Designing a nanobody against Buchnera FkpA

The target is the FKBP-type peptidyl-prolyl cis-trans isomerase domain of FkpA from Buchnera aphidicola subsp. Schizaphis graminum.

Target sequence: NAEITVHYKGSLINGTEFDSSYKRGKPITLMLKDVILGWQEGLKYIKKGGKIKLIIPPNLGYGSNRINEIPANSILIFDIELLDIKNI

Starting nanobody, numbered sequentially along the chain: QVQLVESGGGLVRTGGSLRLSCAASGSTFKRYEFKWYRQAPGLQREWIATIDFKGKMEYASSVEGRFTGSRENEETVYLYLNNLEPEDTAVYYCEVIALLQTRNYWGQGTQVTVSS

Computed backbone of the complex, before any changes:
């Protein structure tokens, strides 16, 4: 039941950036239970104010699904800054 | 939790046009990819269009040139159905998935009926 507020940057292993909250100028807020499994596992290792780089295999990301410019079976690289976390 | 509402279906004559809409609500994170599908009676659900969260469009060959998607904002997309034929009669569904999330959501569908 945690709600997280983060800045993040997502990229493919070839270096292609597919999204960035920094480029949008605002952090995002979402429920931890609803995010991809790689984030759910990885964010266990940091607290409010922390930063982490996650290298997420496809089965903990989008799997065989293609979404936007992310090909099927992609490894995802996320740089995440945890700005806030609230238990609801 | 995201909720989806399709609308804009109806009865239209051959050669006519309709605009379908799909509106998503219920999440504060709104980087949605929308997909349109249709299902005619007795047939499998068919993908017809994708509108990604950057506004890029993809179409199935069966509708390319006649159907046009557009994105009004982060929560609402349209599908313009032009030069409709009886074979386009189906329930049209919208599916959404948000970037960073694996859960997809579906609406209940909107009926399009094309008469001669």
């Amino acid at each position: 039941n945690a709600e997280i507020t983060v800045h993040y940057k997502g990229s493919l292993i070839n270096g292609t950036e597919f999204d960035s909250s920094y480029k949008r100028g605002k952090p995002i807020t979402l429920m931890l239970k609803d995010v991809i499994l790689g984030w759910q596992e990885g964010l266990k290792y940091i607290k409010k104010g922390g930063k982490i780089k996650l290298i997420i295999p496809p089965n903990l990301g989008y799997g065989s699904n293609r979404i936007n410019e992310i090909p099927a079976n992609s490894i995802l690289i996320f740089d995440i800054e945890l700005l806030d976390i609230k238990n609801i | 939790q995201v909720q989806l509402v399709e609308s804009g279906g109806g009865l239209v004559r051959t050669g006519g046009s309709l605009r379908l809409s799909c509106a998503a609500s219920g999440s504060t994170f709104k980087r949605y990819e929308f997909k349109w599908y249709r299902q005619a009676p007795g047939l499998q659900r068919e993908w017809i269009a994708t509108i990604d969260f950057k506004g890029k469009m993809e179409y199935a060959s069966s509708v390319e040139g006649r159907f046009t998607g557009s994105r009004e904002n982060e929560e609402t997309v349209y599908l313009y159905l032009n030069n409709l034929e009886p074979e386009d009669t189906a329930v049209y569904y919208c599916e959404v998935i948000a970037l960073l999330q694996t859960r997809n959501y579906w609406g209940q569908g909107t009926q399009v009926t094309v008469s001669s």

Every effect described here rests on a computer's assessment of a modelled interface, so neither structures nor outcomes are measured.

What happens when the starting nanobody, our first reference, takes Phe29→Ile and Glu33→Asp in CDR1? The candidate is predicted to bind more tightly. Ile29 still lies against the target's Ile28, though it gives up the phenylalanine's contact with Leu30. Asp33 keeps the glutamate's contact with target Ile67 and its hydrogen bond to the Asn68 backbone, and also bonds to the Asn68 side chain. The shorter acid may fit this loop better, although the two changes cannot be judged separately. Both carry forward into the new reference.

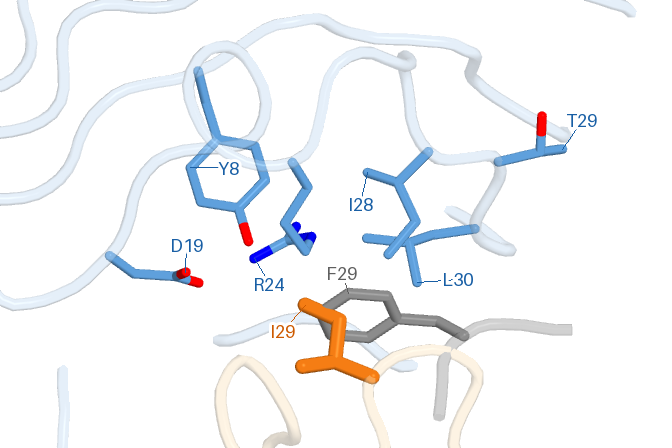
Phe29→Ile beside target Ile28, Thr29 and Leu30, with the old side chain in gray, the new one in orange and target residues in blue. Throughout, dashed lines are the polar contacts of just the one model drawn; the text follows the consensus of the predictions, so the two can differ.

How does the reference respond to Ile29→Asn in CDR1 together with Thr102→Trp in CDR3? Computed binding goes down, and neither change is kept. Polar Asn29 leaves the target's Ile28 and only grazes Tyr8 and Asp19. Trp102 preserves the threonine's contacts with target Asp34, Val35 and Ile36 and adds a hydrogen bond to the Lys33 backbone. The lost hydrophobic contact may outweigh that addition, or the bulky indole may carry a cost of its own.

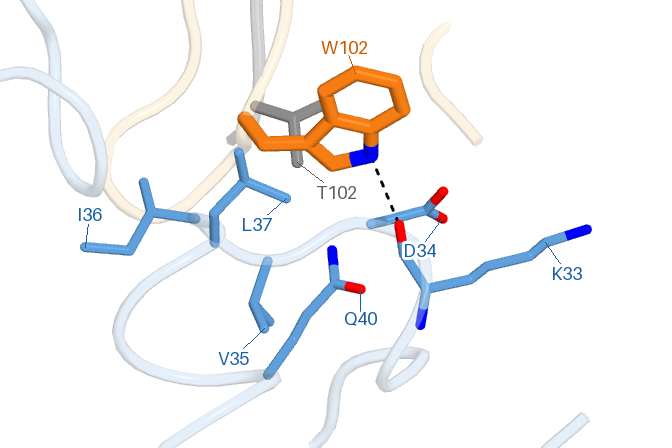
Thr102→Trp near target Lys33, Asp34, Val35 and Ile36.

What follows from Asp52→Thr in CDR2, with Gln101→Ile and Thr102→Arg in CDR3? This candidate outperforms the reference in silico and replaces it. Asp52 had no lasting contact, whereas Thr52 touches the target's Asn68 and hydrogen bonds to it. Ile101 settles against target Asp34, which the glutamine only brushed. Arg102 retains the backbone hydrogen bond to Asp34, while its other contacts move to Leu37. Two loosely engaged positions now have partners, a plausible source of the shared gain.

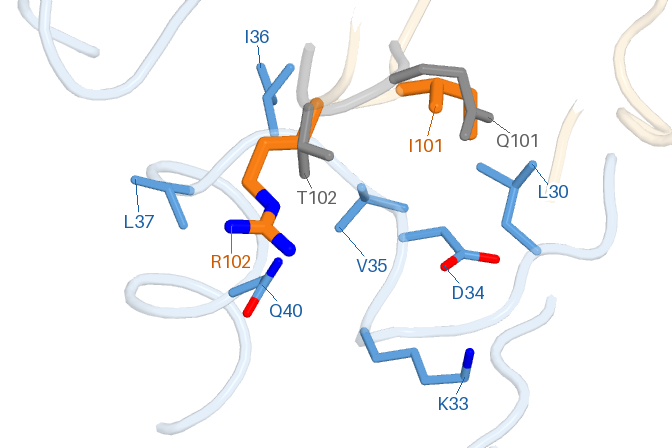
Thr102→Arg and Gln101→Ile near target Leu30, Asp34, Ile36 and Leu37.

What does Leu99→Tyr do on its own in CDR3? Predicted binding becomes much weaker, so leucine stays. The tyrosine touches the target's Asp19 and Ile67, as the leucine does, and reaches on to form a hydrogen bond with Asn68. Meanwhile, the binder's Phe53 loses contact with that same asparagine. The longer, hydroxyl-tipped side chain may intrude on a spot that CDR2 already uses, and a new hydrogen bond is no guarantee of a better interface.

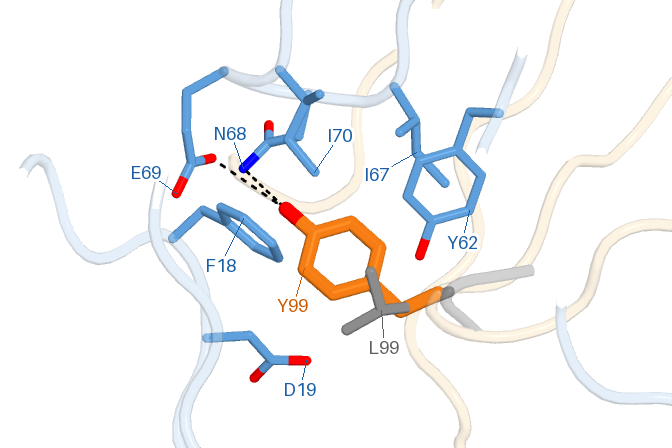
Leu99→Tyr among target Asp19, Tyr62, Ile67 and Asn68.

And Asp33→Asn, which trades an acid for an amide in CDR1? Computed binding drops sharply, and the change is discarded. Asp33 lies against the target's Ile67 and Asn68 and bonds to the Asn68 backbone, but Asn33 hardly reaches this loop. The binder's Thr52 and Lys54 lose their hold on Asn68 too. Since the two side chains are almost the same size, the negative charge or its hydrogen bonding pattern probably steadies this patch.

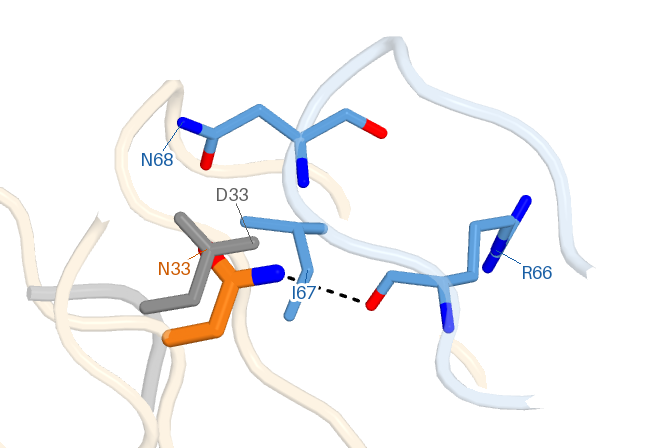
Asp33→Asn facing target Arg66, Ile67 and Asn68.

How does a candidate with Thr28→Val in CDR1 and Phe53→Asn in CDR2 fare? It underperforms the reference in silico by a wide margin and is dropped. Lacking a hydroxyl, Val28 loses the hydrogen bond to the backbone of target Thr29 and finds nothing in exchange. Asn53 still touches the target's Asn68, but the binder's Thr52 loses its bond there, Lys54 slips away, and Asp33 leaves Ile67. The phenyl ring may help support its neighbours, though either change could be responsible.

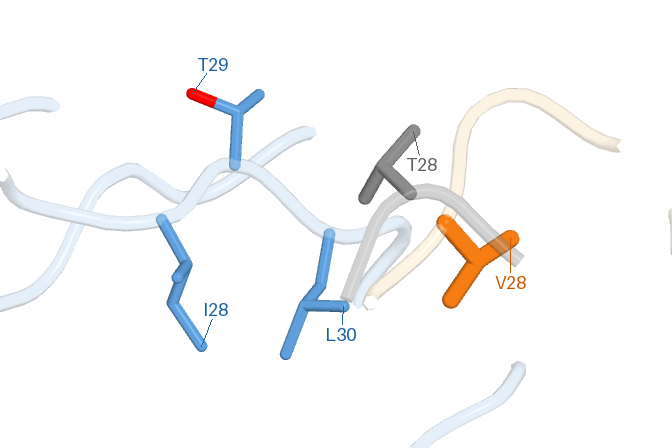
Thr28→Val beside target Ile28, Thr29 and Leu30.

What comes of three hydrophobic swaps in CDR3, Ile97→Val, Leu100→Ile and Ile101→Phe? The candidate is predicted to bind more weakly, and the reference stands. Leu100 sits in an aromatic pocket formed by the target's Tyr8, Trp39 and Phe78, with its backbone bonded to Ile36 and Tyr62. Ile100 keeps all this but exchanges target Leu30 for Val35. Smaller Val97 holds target Ile67 and loses Asn65, while Phe101 adds Leu30 to its Asp34 contact. These modest differences do not clearly explain the decline.

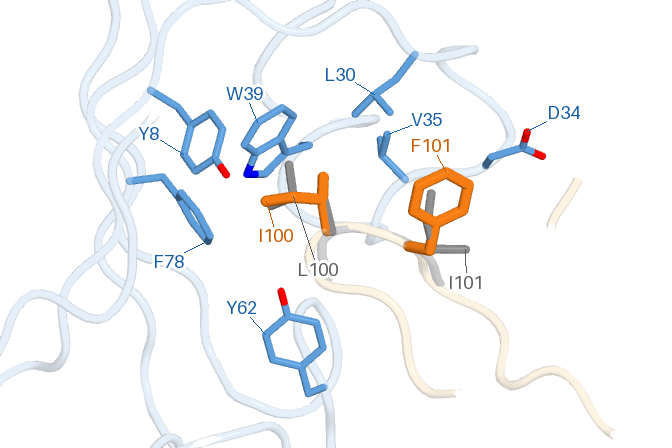
Leu100→Ile and Ile101→Phe with target Tyr8, Leu30, Asp34, Trp39 and Phe78.

What if Thr28→Leu, Thr52→His and Leu100→Phe are made together, one in each CDR? Computed binding falls steeply, and none is retained. The candidate has no reliable modelled placement, so only the old contacts can guide us. The two threonines supplied hydrogen bonds to the target's Thr29 and Asn68, and the leucine occupied the aromatic pocket. A rigid phenyl ring might fit that pocket poorly, but this combination cannot establish it.

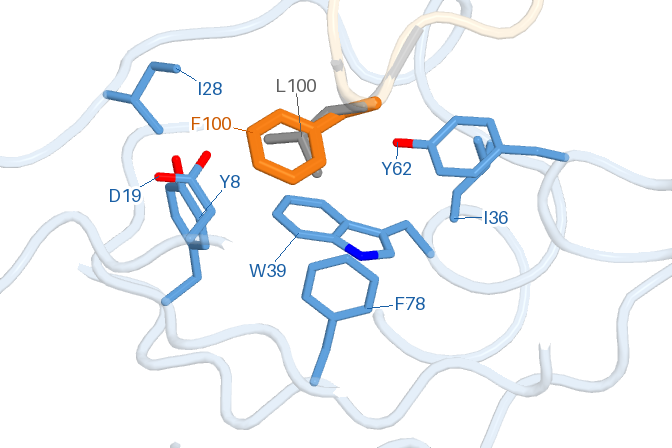
Leu100→Phe with target Tyr8, Trp39, Tyr62 and Phe78.

Where do Lys54→Asp in CDR2 and Ile101→Glu and Arg102→Ser in CDR3 lead? They give much weaker predicted binding and are set aside. Again the position of the binder is too uncertain to read new contacts. In the reference, Lys54 meets the target's Phe18 backbone and Asn68, while Ile101 and Arg102 both engage Asp34. Together the changes remove two positive charges and add two negative ones. Repulsion between Glu101 and target Asp34 is one possible cost.

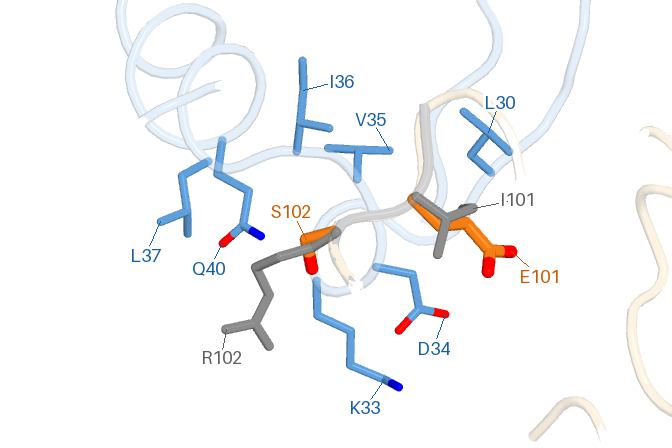
Arg102→Ser and Ile101→Glu near target Leu30, Asp34 and Leu37.

What is the effect of Ile29→Phe and Thr52→Asp, which restore two starting residues? Computed binding goes down, so Ile29 and Thr52 remain. Phe29 rests on the target's Ile28 just as the isoleucine does. Asp52, however, loses both the contact and the hydrogen bond that threonine makes with target Asn68. The contacts thus point to position 52, where a small neutral hydroxyl seems to suit the target's amide better than a carboxylate does.

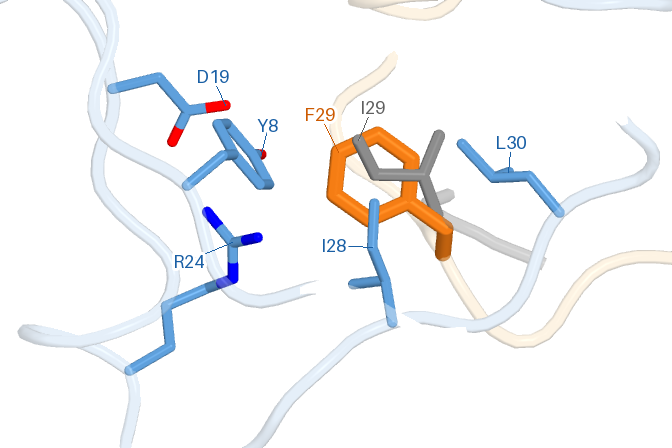
Ile29→Phe near target Tyr8, Ile28 and Leu30.

How does Arg31→Phe in CDR1 play out, given that this arginine lies against the target's like-charged Arg24? The candidate heavily underperforms in silico, and the arginine stays. Phe31 finds no stable partner, and the binder's Lys30 now comes close to Arg24, so a like-charge pairing persists. Farther off, the binder's Ile97 and Leu99 lose target Asn65 and Ile67, respectively. Arginines can stack despite their charge, and this long, flexible side chain apparently offers something a phenyl ring cannot.

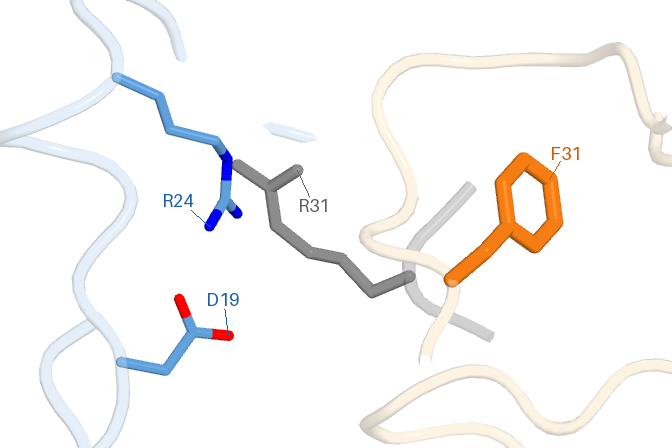
Arg31→Phe near target Asp19 and Arg24.

What about Arg31→Tyr and Lys35→Asp in CDR1, combined with Arg102→Tyr in CDR3? Predicted binding is far weaker, and the reference is unchanged. No dependable arrangement of the complex emerges. The original residues touched the target at Arg24, the Arg66 backbone, and Asp34 and Leu37, respectively, so several separate footholds are altered at once. The result agrees with the previous aromatic replacement at position 31, but reversing the charge at 35 or replacing Arg102 may matter as well.

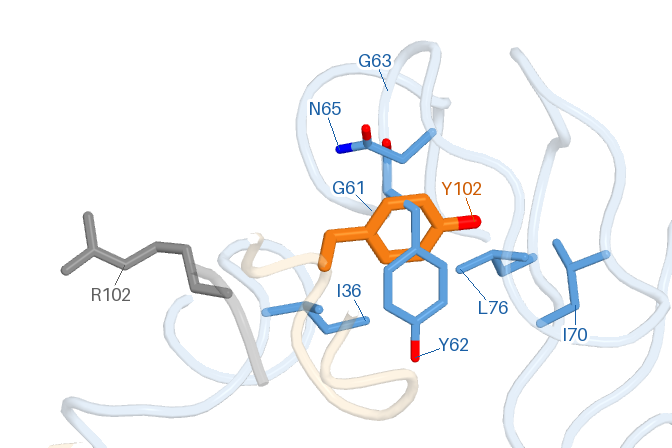
Arg102→Tyr, with the variant laid onto the earlier design's pose, near target Ile36, Tyr62 and Ile70.

How do two phenylalanines compare with the reference, through Ile29→Phe and Leu99→Phe? Computed binding is essentially unchanged, and the reference is kept. Phe29 adds the target's Leu30 to its Ile28 contact, and Phe99 adds Tyr8 and Phe18 while keeping Asp19 and Ile67. Touching more of the target brings no net benefit here. Unless the two changes offset each other, position 99 tolerates a ring, which suggests that tyrosine's difficulty lies in its hydroxyl.

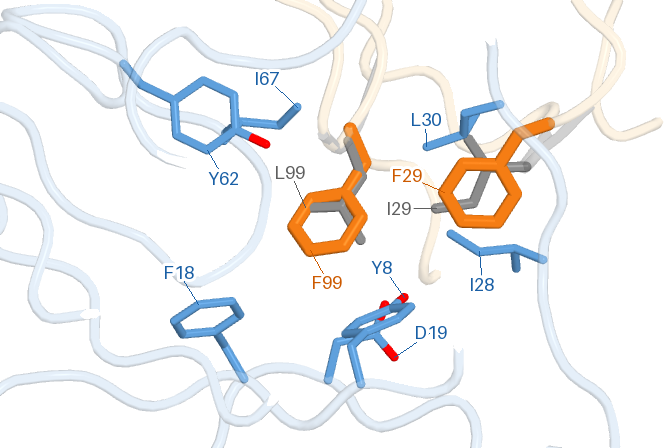
Leu99→Phe and Ile29→Phe with target Tyr8, Phe18, Asp19, Ile28, Leu30 and Ile67.

What does Lys54→Ser do by itself in CDR2? The candidate is predicted to bind more tightly and becomes the reference. Lysine rested on the target's Asn68 and stretched to a hydrogen bond with the Phe18 backbone. Serine gives up that reach and bonds to Asn68 through both its backbone and its side chain. With no other change involved, the gain belongs to this one, probably because a short polar residue can hold the loop with little loss of flexibility.

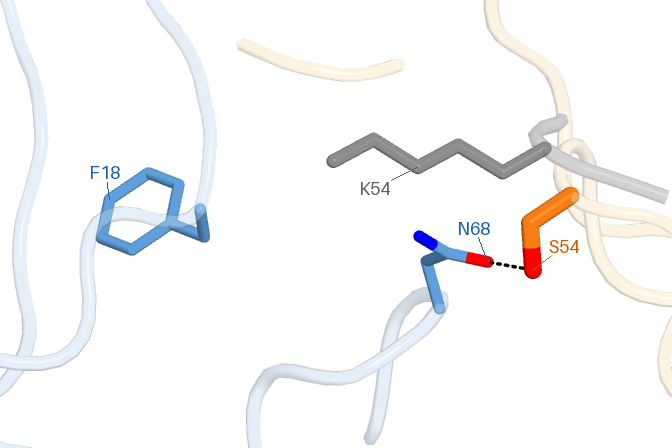
Lys54→Ser with target Phe18 and Asn68.

What happens with Asp33→Tyr in CDR1 and Ser54→Phe in CDR2? Computed binding goes down a long way, and both are rejected. Tyr33 touches the target's Ile67 and Asn68, but its hydrogen bond goes to the backbone of Arg66 instead of Asn68. Phe54 lies against Asn68 and Glu69 without the serine's bonds, and the binder's Leu99 shifts from target Ile67 to Tyr62. Bulky rings appear to be poor substitutes for small polar groups around Asn68.

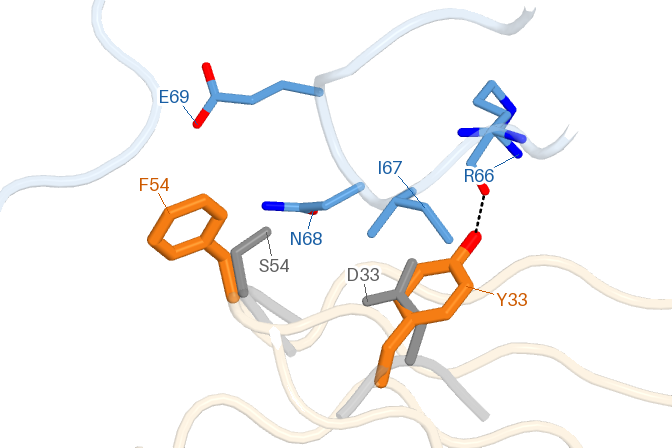
Asp33→Tyr and Ser54→Phe along target Arg66, Ile67, Asn68 and Glu69.

How does Leu99→Tyr behave now that Ser54 is in place? It underperforms in silico, though less severely than before, and Leu99 is retained. The tyrosine again adds a hydrogen bond to target Asn68 while keeping the leucine's contacts with Asp19 and Ile67. The binder's Phe53 again loses a contact, this time with Ile67. Seeing this in two backgrounds strengthens the inference that the tyrosine disturbs how CDR2 meets the loop.

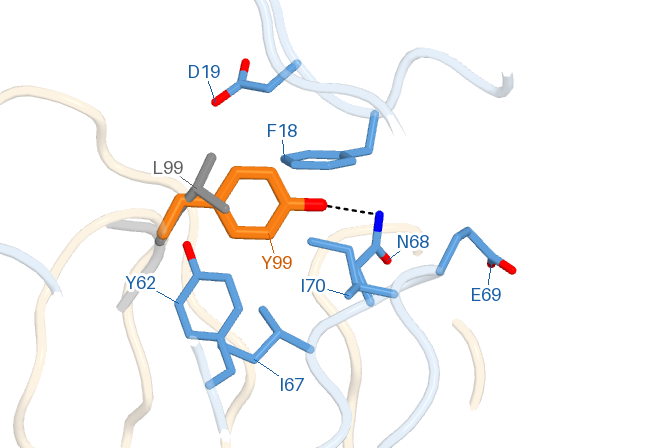
Leu99→Tyr with target Asp19, Ile67, Asn68 and Glu69.

What results from pairing Asp33→Tyr with Ile97→Leu and Asn104→Lys in CDR3? The candidate is predicted to bind much more weakly and goes no further. Lys104 preserves the asparagine's hydrogen bond to target Asn65, while Leu97 loses Asn65 and keeps Ile67. Tyr33 touches Ile67 and Asn68 but lacks the aspartate's bond to the Asn68 backbone, and the binder's Thr52 and Ser54 lose bonds to Asn68 too. Position 33 is a likely contributor, given the other candidates that replace its aspartate.

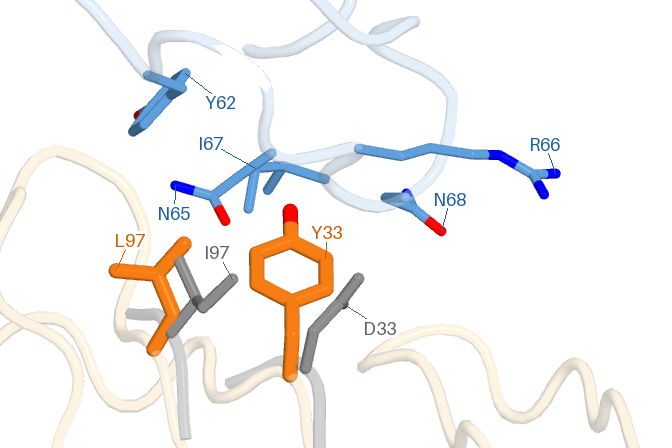
Asp33→Tyr and Ile97→Leu beside target Asn65, Arg66, Ile67 and Asn68.

How does the reference take Thr28→Ile in CDR1 with Ala98→Val and Asn104→Tyr in CDR3? Computed binding goes up, and all three enter the new reference. Ile28 trades a hydrogen bond to the target's Thr29 backbone for hydrophobic contact with Leu30, and Tyr104 trades one to Asn65 for contact with Ile67. Val98 has no steady partner, where alanine made only glancing contact. The binder also shifts on the target: its Arg31 bonds to the Arg24 backbone and touches Lys26, its Tyr32 bonds to Arg24, and its Asp33 releases Ile67 and Asn68. The gain may reflect this reseating as much as any single side chain.

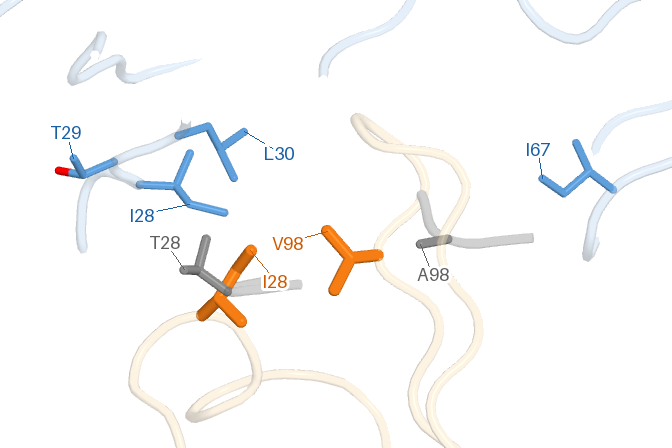
Thr28→Ile and Ala98→Val with target Ile28, Thr29, Leu30 and Ile67.

What if Ile29→Phe, Ile101→Gln and Tyr104→Asn bring back three starting residues? This candidate underperforms greatly in silico and is not adopted. Its placement on the target is too uncertain to describe. In the reference, Ile29 has no steady contact, but Ile101 lies against the target's Leu30, Asp34 and Val35, and Tyr104 covers Ile67. Putting polar amides at these two largely hydrophobic contacts is a reasonable explanation, although no change is isolated.

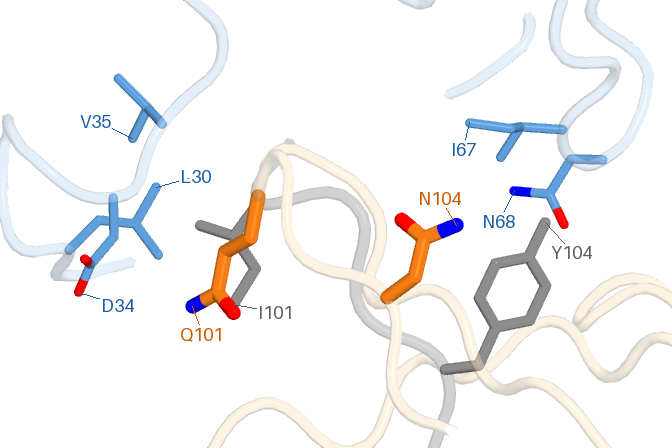
Ile101→Gln and Tyr104→Asn near target Leu30, Asp34, Val35 and Ile67.

The best design overall carries Thr28→Ile, Phe29→Ile, Glu33→Asp, Asp52→Thr, Lys54→Ser, Ala98→Val, Gln101→Ile, Thr102→Arg and Asn104→Tyr. It is predicted to bind much more tightly than the start, with moderate confidence in its modelled interface.

Final sequence: QVQLVESGGGLVRTGGSLRLSCAASGSIIKRYDFKWYRQAPGLQREWIATITFSGKMEYASSVEGRFTGSRENEETVYLYLNNLEPEDTAVYYCEVIVLLIRRYYWGQGTQVTVSS

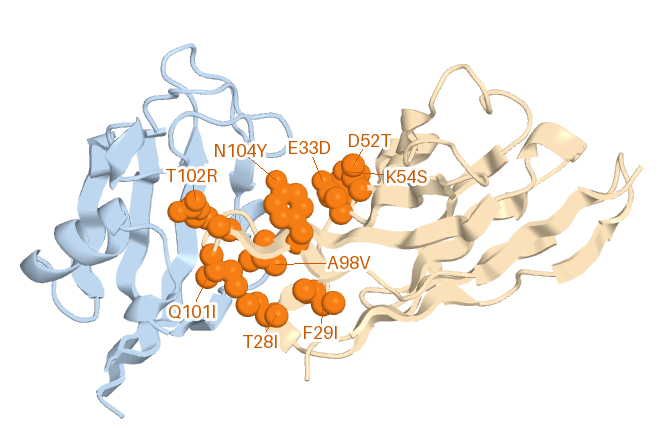
The whole final complex, with the target in pale blue, the binder in pale orange and side chains that differ from the start as orange spheres.

So what does this target want from a binder? The predictions favor a hydrophobic CDR3 tip, with Leu100 in the pocket of target Tyr8, Trp39 and Phe78 and its backbone bonded to Ile36. Around it they favor Leu99 and Tyr104 against target Ile67, Ile97 against Asn68, Ile101 against Leu30 and Val35, and Arg102 along Ile36 and Tyr62. In CDR1, they favor Ile28 on the target's Leu30, and Arg31 and Tyr32 hydrogen bonding to Arg24, where the binder's Phe53 also rests. Most of these residues are tested only in combination or not at all, so their individual shares are uncertain.

Near target Asn68, the predictions favor small polar residues, namely the binder's Asp33, Thr52 and Ser54. That evidence comes from before the binder shifts, and in the final model it is the binder's Lys35 that bonds to Asn68. The clearest things to avoid, each tested alone, are tyrosine at binder position 99, asparagine at 33 and phenylalanine at 31. With less certainty, the predictions also disfavor bulky rings at 33 and 54, polar replacements for Ile101, and any substitute tried for Leu100.